# A nanobody against a Paracoccus BadM/Rrf2 family regulator

The site on this BadM/Rrf2 family transcriptional regulator from Paracoccus poses a problem of mixed chemistry. A helix displays aromatic and aliphatic side chains among arginines, lysine, glutamine and glutamate, so a binder must cover nonpolar surface while accommodating the polar groups around it. All structures and outcomes here are computed, and none has been tested experimentally.

Target sequence: MISQKTKYAIKALMTLGDELASGGSALTIEEIAQRSGAPKRFLEHIMLELRNAGYVGSRRGRAGGYVLIKPAQEISIGELLRQVDGPIAPLPCLSRRSYQRCEDCDDEKTCRLRKMFGQVFWSYLLLIESLTLEDLLDQGDLPEIPEIGVA

Starting nanobody: QVQLQESGGGLVQAGESLRLSCAASGGTDDLLAMGWFRQAPGKEREFVASIVVGLGITYAMDFVKGRFTISRDNSKNTLYLQMNSLKPEDTAVYYCAAIDYSSRYSYAQDFDYWGQGTQVTVSS

Predicted structure:
């Protein structure tokens, strides 16, 4: 589901977010790689992509490198996944923005598989869209696992 | 087509409780999810809490977690928002929203049906 590229993008952003929260500044690719554990070859491409998307900025000079410029609380994990991996659509017939009909579909309205995964996927999107990069930082709080409510 | 009617809003003091209701009618056997949003004056509408109708899974945003509880009475097709320990910053128009199984979505905020809203005012 989450690509290796997206995993490394999140780890890089966590590293930059932690550095900024501790009062630091820009980190070089080498520093990000060392602290995040992400391979340098992935980071070079990832950091350019994240910069072009407005998540990080580059700085020159003695304190040069990359810095987180979008506030961590404003970086939705769901939007980050979409930015790096493209649209989230585990069942194409559920998607509003990237719809594809199944080749074997008889009737979407009565499809029990669609009905079941419609509920499962809604719950997944709700959780991942509600998480932010701030929740992943050293001082962040991960949300509790959703409880199955009793009406 | 699903129709939603909110009720239960009003004026309360900080620290008090209020229970909002949303009666759903018209095609309610096909509901996938329901939720509550709110909009304070001059601000954008924001998601508060939701329930997946069939599975009963609930979620509430961190800013209301522990204070607000979403629930649904399946026999009455009524969604509830129990709001405890209210603060002045909870002052807003609260909206009920729903989506049914015939709908498509790409985001968990892609609700298709909306109520008219009910005002909640919390004085200090």
């Amino acid at each position: 589901m989450i690509s290796q590229k997206t995993k490394y993008a999140i780890k890089a952003l966590m590293t930059l977010g932690d550095e900024l929260a501790s009062g630091g500044s820009a980190l070089t690719i080498e520093e990000i790689a060392q602290r995040s554990g992400a391979p340098k070859r992935f980071l070079e491409h990832i950091m350019l992509e994240l910069r072009n998307a407005g998540y990080v900025g580059s700085r020159r000079g003695r304190a040069g490198g990359y810095v987180l410029i979008k506030p961590a609380q404003e970086i939705s994990i769901g939007e980050l996944l979409r930015q790096v991996d493209g649209p989230i659509a585990p069942l194409p017939c559920l998607s509003r923005r990237s719809y594809q009909r199944c080749e074997d579909c008889d009737d979407e309205k009565t499809c029990r598989l669609r009905k079941m995964f419609g509920q499962v996927f809604w719950s997944y999107l709700l959780l991942i869209e509600s998480l932010t990069l701030e929740d992943l930082l050293d001082q962040g709080d991960l949300p509790e696992i959703p409880e199955i409510g009793v009406a | 087509q699903v129709q939603l009617q909110e009720s239960g809003g009003g004026l309360v003091q900080a620290g008090e409780s209020l229970r909002l209701s949303c009666a759903a009618s018209g095609g309610t056997d096909d509901l996938l999810a329901m939720g509550w949003f709110r909009q304070a004056p001059g601000k954008e509408r924001e998601f508060v809490a939701s329930i997946v109708v069939g599975l009963g899974i609930t979620y509430a945003m961190d800013f209301v977690k522990g204070r607000f509880t979403i629930s649904r009475d399946n026999s009455k097709n009524t969604l509830y928002l129990q709001m405890n320990s209210l603060k002045p910053e909870d002052t807003a128009v609260y909206y009920c929203a729903a989506i049914d199984y015939s709908s498509r979505y790409s985001y968990a905020q892609d609700f298709d049906y909306w109520g008219q809203g009910t005002q909640v005012t919390v004085s200090s």

Numbering is sequential along each chain and follows no antibody scheme. Edits are always in the binder, and each mutant is built on and compared with the running best, initially the starting nanobody.

## CDR3 and the helix bearing target W122

The first mutant, Y to I at position 101 with Y to L at position 105, shows poorer predicted binding. In the starting design, binder Y101 lies against target K115 and Q119, while binder Y105 rests on target G118, F121, W122 and L125. Both CDR3 tyrosines also form hydrogen bonds. The mutant has no reliable pose, so the loss cannot be traced to a contact.

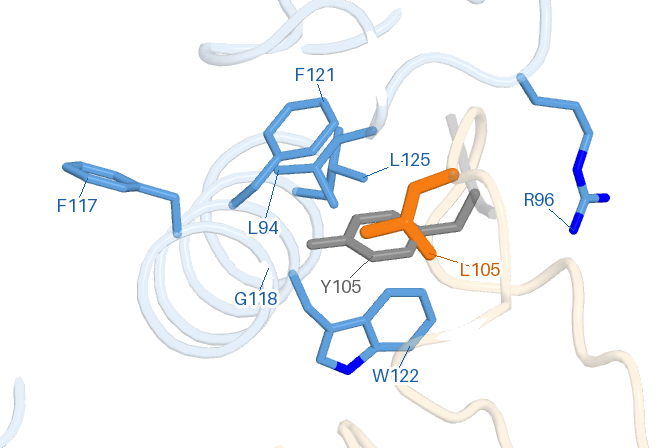
Y to L at position 105 near target F121, W122 and L125, with the old side chain gray, the new one orange and target residues blue. Throughout, dashed lines are the polar contacts of just the one model drawn; some don't hold up in repeat predictions, and the text doesn't count them.

With S to K at position 102 and A to D at position 108, the binder is predicted to bind much less readily. Binder S102 grazes target R114, and binder A108 sits against target W122, L125 and L126, its backbone bonded to E129. No dependable pose emerges. Each new charge may meet a like charge, and the aspartate would also face nonpolar surface.

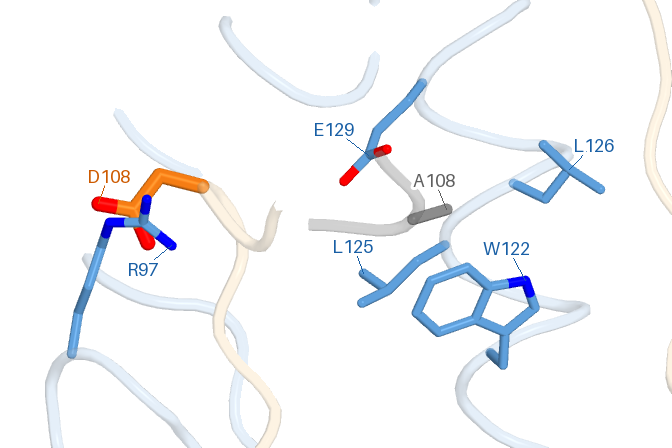
A to D at position 108, laid onto the earlier pose, near target W122, L125, L126 and E129.

Adding Y to L at position 105 and F to Y at position 111 should make binding tighter. Binder L105 retains a backbone hydrogen bond to target L94 and contact with F121 and W122, suggesting that an aliphatic group can serve this nonpolar patch. Binder Y111 meets target W122 as the phenylalanine did. Neither edit can be credited alone, and both enter the running best.

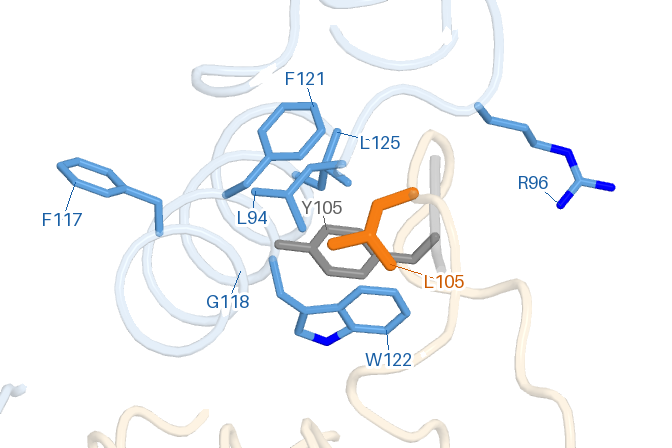
Y to L at position 105 near target L94, F121 and W122.

The mutant with Y to I at position 101 and A to T at position 108 is predicted to engage the target less strongly than the running best. Binder I101 keeps its contacts with target R114 and K115 but loses Q119, while binder T108 covers the same residues as alanine. The salt bridge from binder D30 to target K115 and the hydrogen bond from binder G54 to target Q119 also disappear, though the cause of the decline is uncertain.

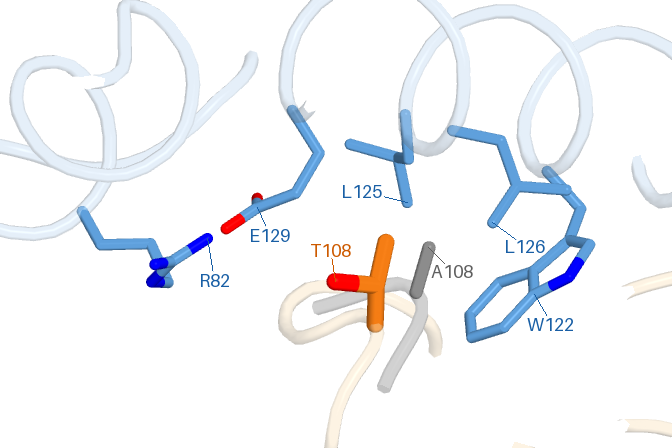
A to T at position 108 near target W122, L125 and L126.

Combining I to V at position 57, Y to I at position 101 and A to T at position 108 is a loss for predicted binding. Binder V57, in CDR2, moves from target I148 to S123, and binder I101 again gives up target Q119. Binder T108 leaves the patch around target W122 for R82 and R96. New hydrogen bonds elsewhere apparently do not offset this rearrangement.

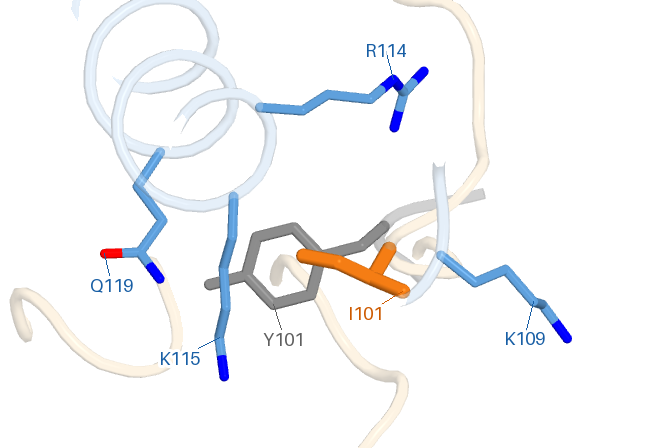
Y to I at position 101 near target R114, K115 and Q119.

For I to V at position 99 with A to T at position 108, the prediction is, in short, much worse. Both original CDR3 residues touch target W122. The edits are chemically modest, yet the mutant cannot be placed with confidence, and the contacts offer no explanation.

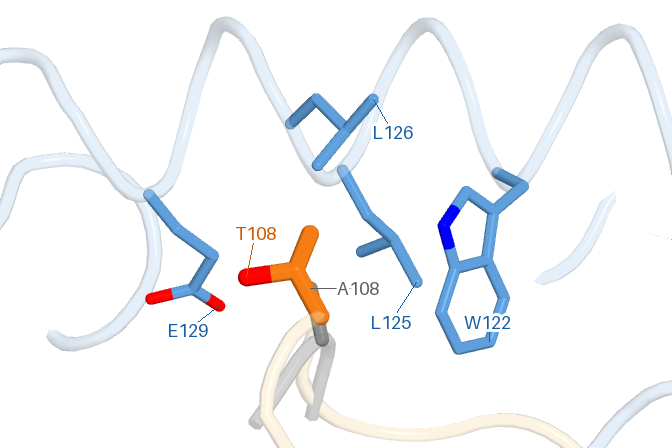
A to T at position 108 near target W122, L125, L126 and E129.

## The polar rim

The mutant with G to D at position 56 and Y to V at position 107 shows far poorer predicted binding. Binder G56 only brushes target V150, whereas binder Y107 lies against target R82 and E129. No credible pose remains. Valine may be too short to reach those long side chains, or aspartate may fit poorly in the CDR2 turn.

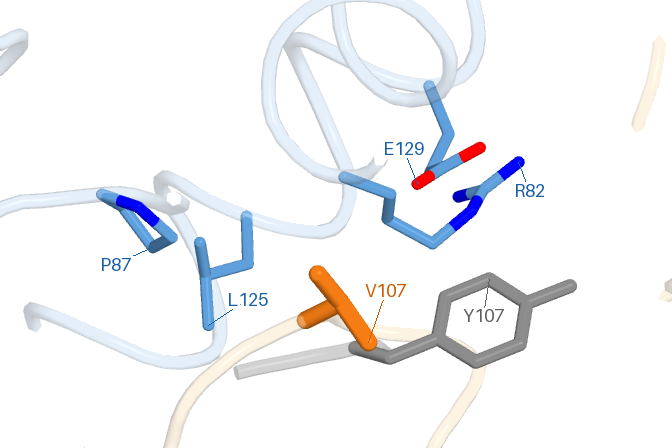
Y to V at position 107 near target R82 and E129.

With Y to I at position 101 and Q to R at position 109, the binder is predicted to bind more readily. Binder I101 keeps only its backbone hydrogen bond to target R114. Binder R109, like the glutamine, makes marginal contact with target E129, and now also grazes W122. Attraction to the glutamate is plausible, but no salt bridge appears. The bonds from binder D30 and G54 vanish here too, so their loss need not be costly. The contacts do not explain the gain, and both edits are carried forward.

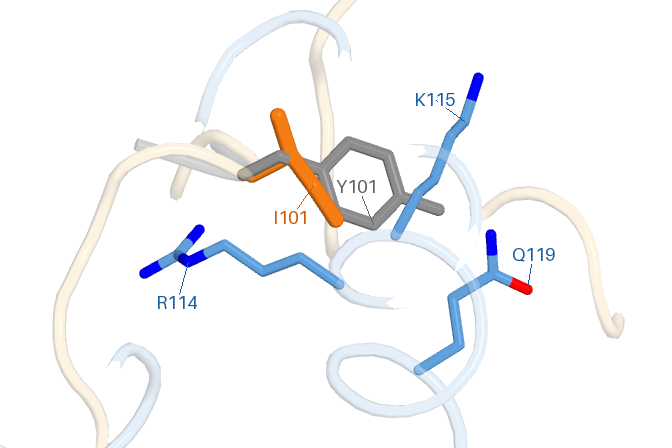
Y to I at position 101 near target R114, K115 and Q119.

## Packing along the helix face

Adding A to T at position 33, L to Y at position 105 and D to V at position 110 should make binding much weaker. In the running best, binder A33 of CDR1 and L105 both touch target W122, and binder D110 pairs with target R96. The mutant's placement is unresolved. Valine cannot form that salt bridge, and the two larger side chains may crowd the tryptophan in this background.

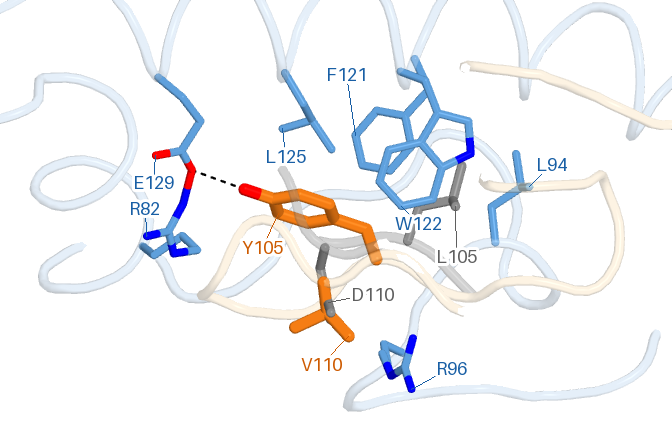
L to Y at position 105 and D to V at position 110 near target R96, F121 and W122.

The mutant with L to Q at position 55 and L to I at position 105 is predicted to engage the target far less strongly. Binder L55 covers target Q119 and V120, and binder L105 fits against target G118, F121 and W122. With no trustworthy pose, either edit could be responsible: glutamine brings polarity to a nonpolar contact, and isoleucine branches closer to the backbone.

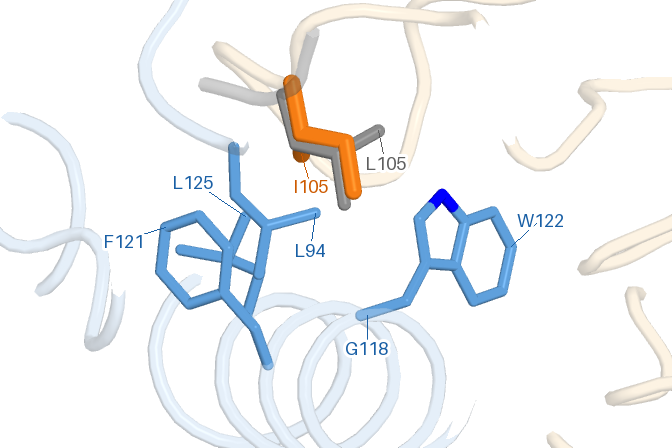
L to I at position 105 near target G118, F121 and W122.

Pairing G to L at position 54 with A to L at position 108 is a large loss for predicted binding. Binder G54 skims target Q119, and binder A108 nestles against target W122, L125 and L126. No convincing complex is found. Although leucine suits nonpolar neighbors, one or both sites may lack room for it.

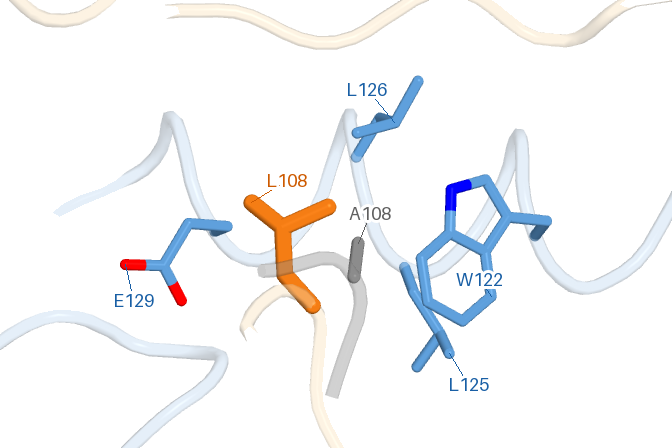
A to L at position 108 near target W122, L125 and L126.

For I to V at position 57, I to V at position 99 and A to T at position 108, the prediction is, in a word, better. Binder V57 keeps target I148 and adds S123, and binder V99 stays on target W122. Binder T108 preserves the alanine's packing and now hydrogen-bonds to target E129 through both backbone and side chain. Binder S50 gains a hydrogen bond to target W122, and binder V52 and Y59 gain packing on the helix. All three edits join the running best. Each appeared earlier in a losing mutant, so their value seems to depend on the combination.

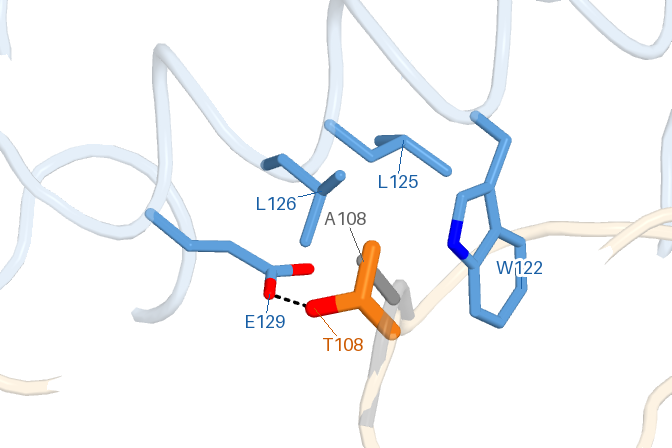
A to T at position 108 near target W122, L125, L126 and E129.

With V to I at position 57, R to D at position 104 and T to R at position 108, the binder is predicted to bind much less readily. Binder V57 touches target S123 and I148, and binder R104 lies along target S95, R96 and Y99. No pose is well supported. Aspartate may lack the reach for this loop, and arginine may be too bulky for the threonine's site, despite target E129 nearby.

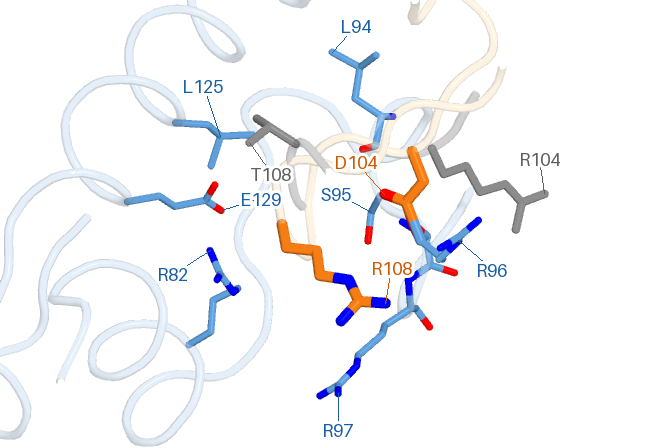
R to D at position 104 and T to R at position 108 near target S95, R96, L125 and E129.

## CDR2, the target's tail and neighboring CDR3 contacts

Adding L to N at position 55 and I to S at position 101 should make binding weaker. Binder N55 scarcely reaches target Q119, losing the leucine's backbone hydrogen bond and its cover of V120. Binder S101 still bonds to target R114 through its backbone but no longer lies against K115. Reduced nonpolar packing is a likely cause.

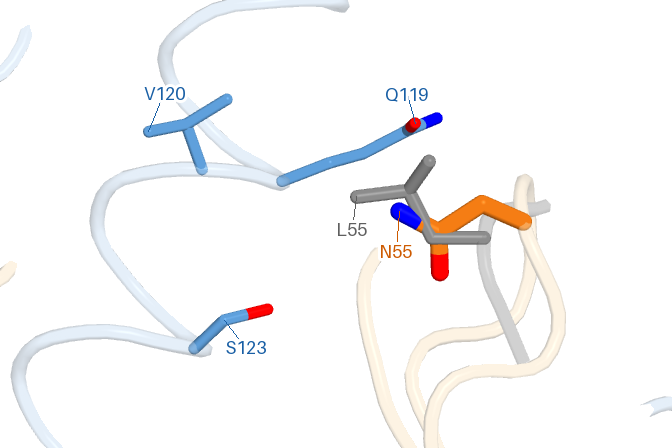
L to N at position 55 near target Q119 and V120.

The mutant with S to D at position 50 and L to T at position 55 is predicted to engage the target far less strongly. Binder S50 hydrogen-bonds to target W122 and touches L126, while binder L55 covers target Q119 and V120. The pose becomes uncertain. Aspartate may bury an unpaired charge, and threonine offers less nonpolar surface than leucine.

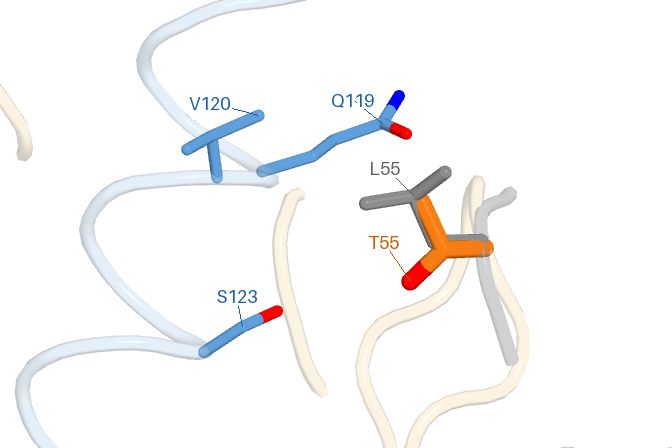
L to T at position 55, laid onto the earlier pose, near target Q119 and V120.

Combining V to Q at position 57 with T to N at position 58 is a loss for predicted binding. Binder Q57 hydrogen-bonds to target S123 but gives up packing on it and on I148. Binder N58 loses the threonine's hydrogen bonds to the backbone of target G149, and binder L55 slips off target V120. The original branched residues may better hold CDR2 against the target's C-terminal tail.

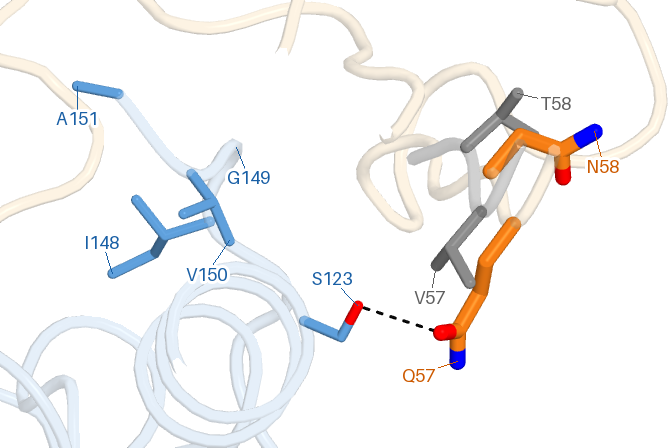
V to Q at position 57 and T to N at position 58 near target S123, I148 and G149.

For V to R at position 99, R to G at position 104 and T to R at position 108, the predicted verdict is much worse. Binder V99 and T108 both touch target W122, and binder R104 lines the loop around target R96. The mutant yields no reliable structure. Long charged side chains may crowd the tryptophan, and glycine removes the side chain that lay along the loop.

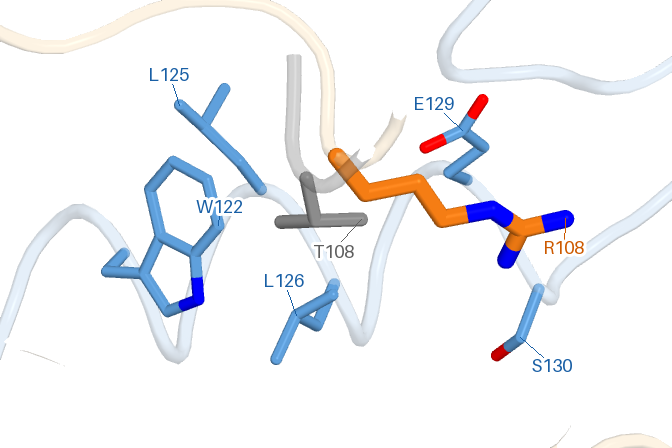
T to R at position 108 near target W122, L125, L126 and E129.

The mutant with V to T at position 52 and G to Q at position 56 shows essentially unchanged predicted binding. Binder T52, similar in shape to valine, still meets target Q119 and W122. Binder Q56 packs against target A151 in place of the glycine's backbone hydrogen bond. Gains and losses elsewhere appear to balance, and the running best stands.

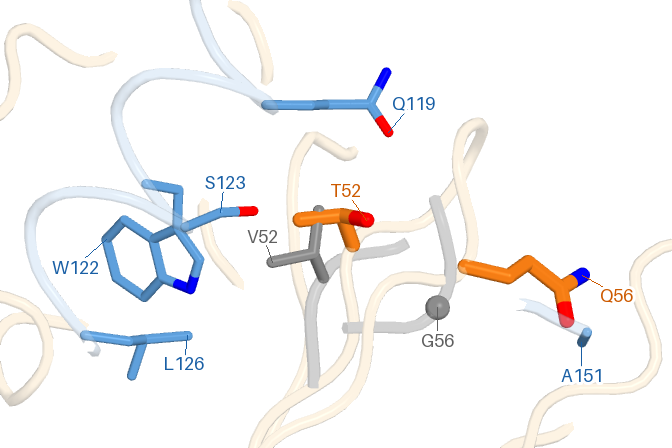
V to T at position 52 and G to Q at position 56 near target Q119, W122 and A151.

## What this target asks of a binder

The best design overall carries V57, V99, I101, L105, T108, R109 and Y111. Its predicted binding is far better than that of the starting nanobody, with moderate confidence in the modelled interface.

Final nanobody: QVQLQESGGGLVQAGESLRLSCAASGGTDDLLAMGWFRQAPGKEREFVASIVVGLGVTYAMDFVKGRFTISRDNSKNTLYLQMNSLKPEDTAVYYCAAVDISSRLSYTRDYDYWGQGTQVTVSS

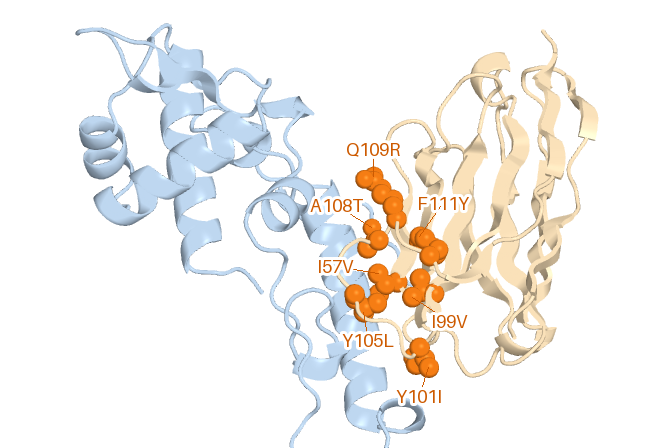
The final complex, with the target pale blue, the binder pale orange and side chains that differ from the start as orange spheres.

The predictions favor close, largely nonpolar packing around target W122, supplied by binder A33, V52, V99, L105 and Y111. Small hydroxyl-bearing residues complement it, with binder S50 bonding to target W122 and binder T108 to target E129. In CDR2, they favor leucine at position 55 over target V120, and valine and threonine at positions 57 and 58 along the target's tail. At the rim, the favored design keeps binder R104, Y107 and D110 against target R96, R82 and E129, while the backbone of binder positions 101 to 103 holds target R114.

The predictions disfavor bulky or charged residues at binder position 108, polar replacements at position 55, and new charges at positions 50 and 99. Because every mutant carries several edits, these preferences are inferences about combinations, and even a conservative edit can fare differently in another background.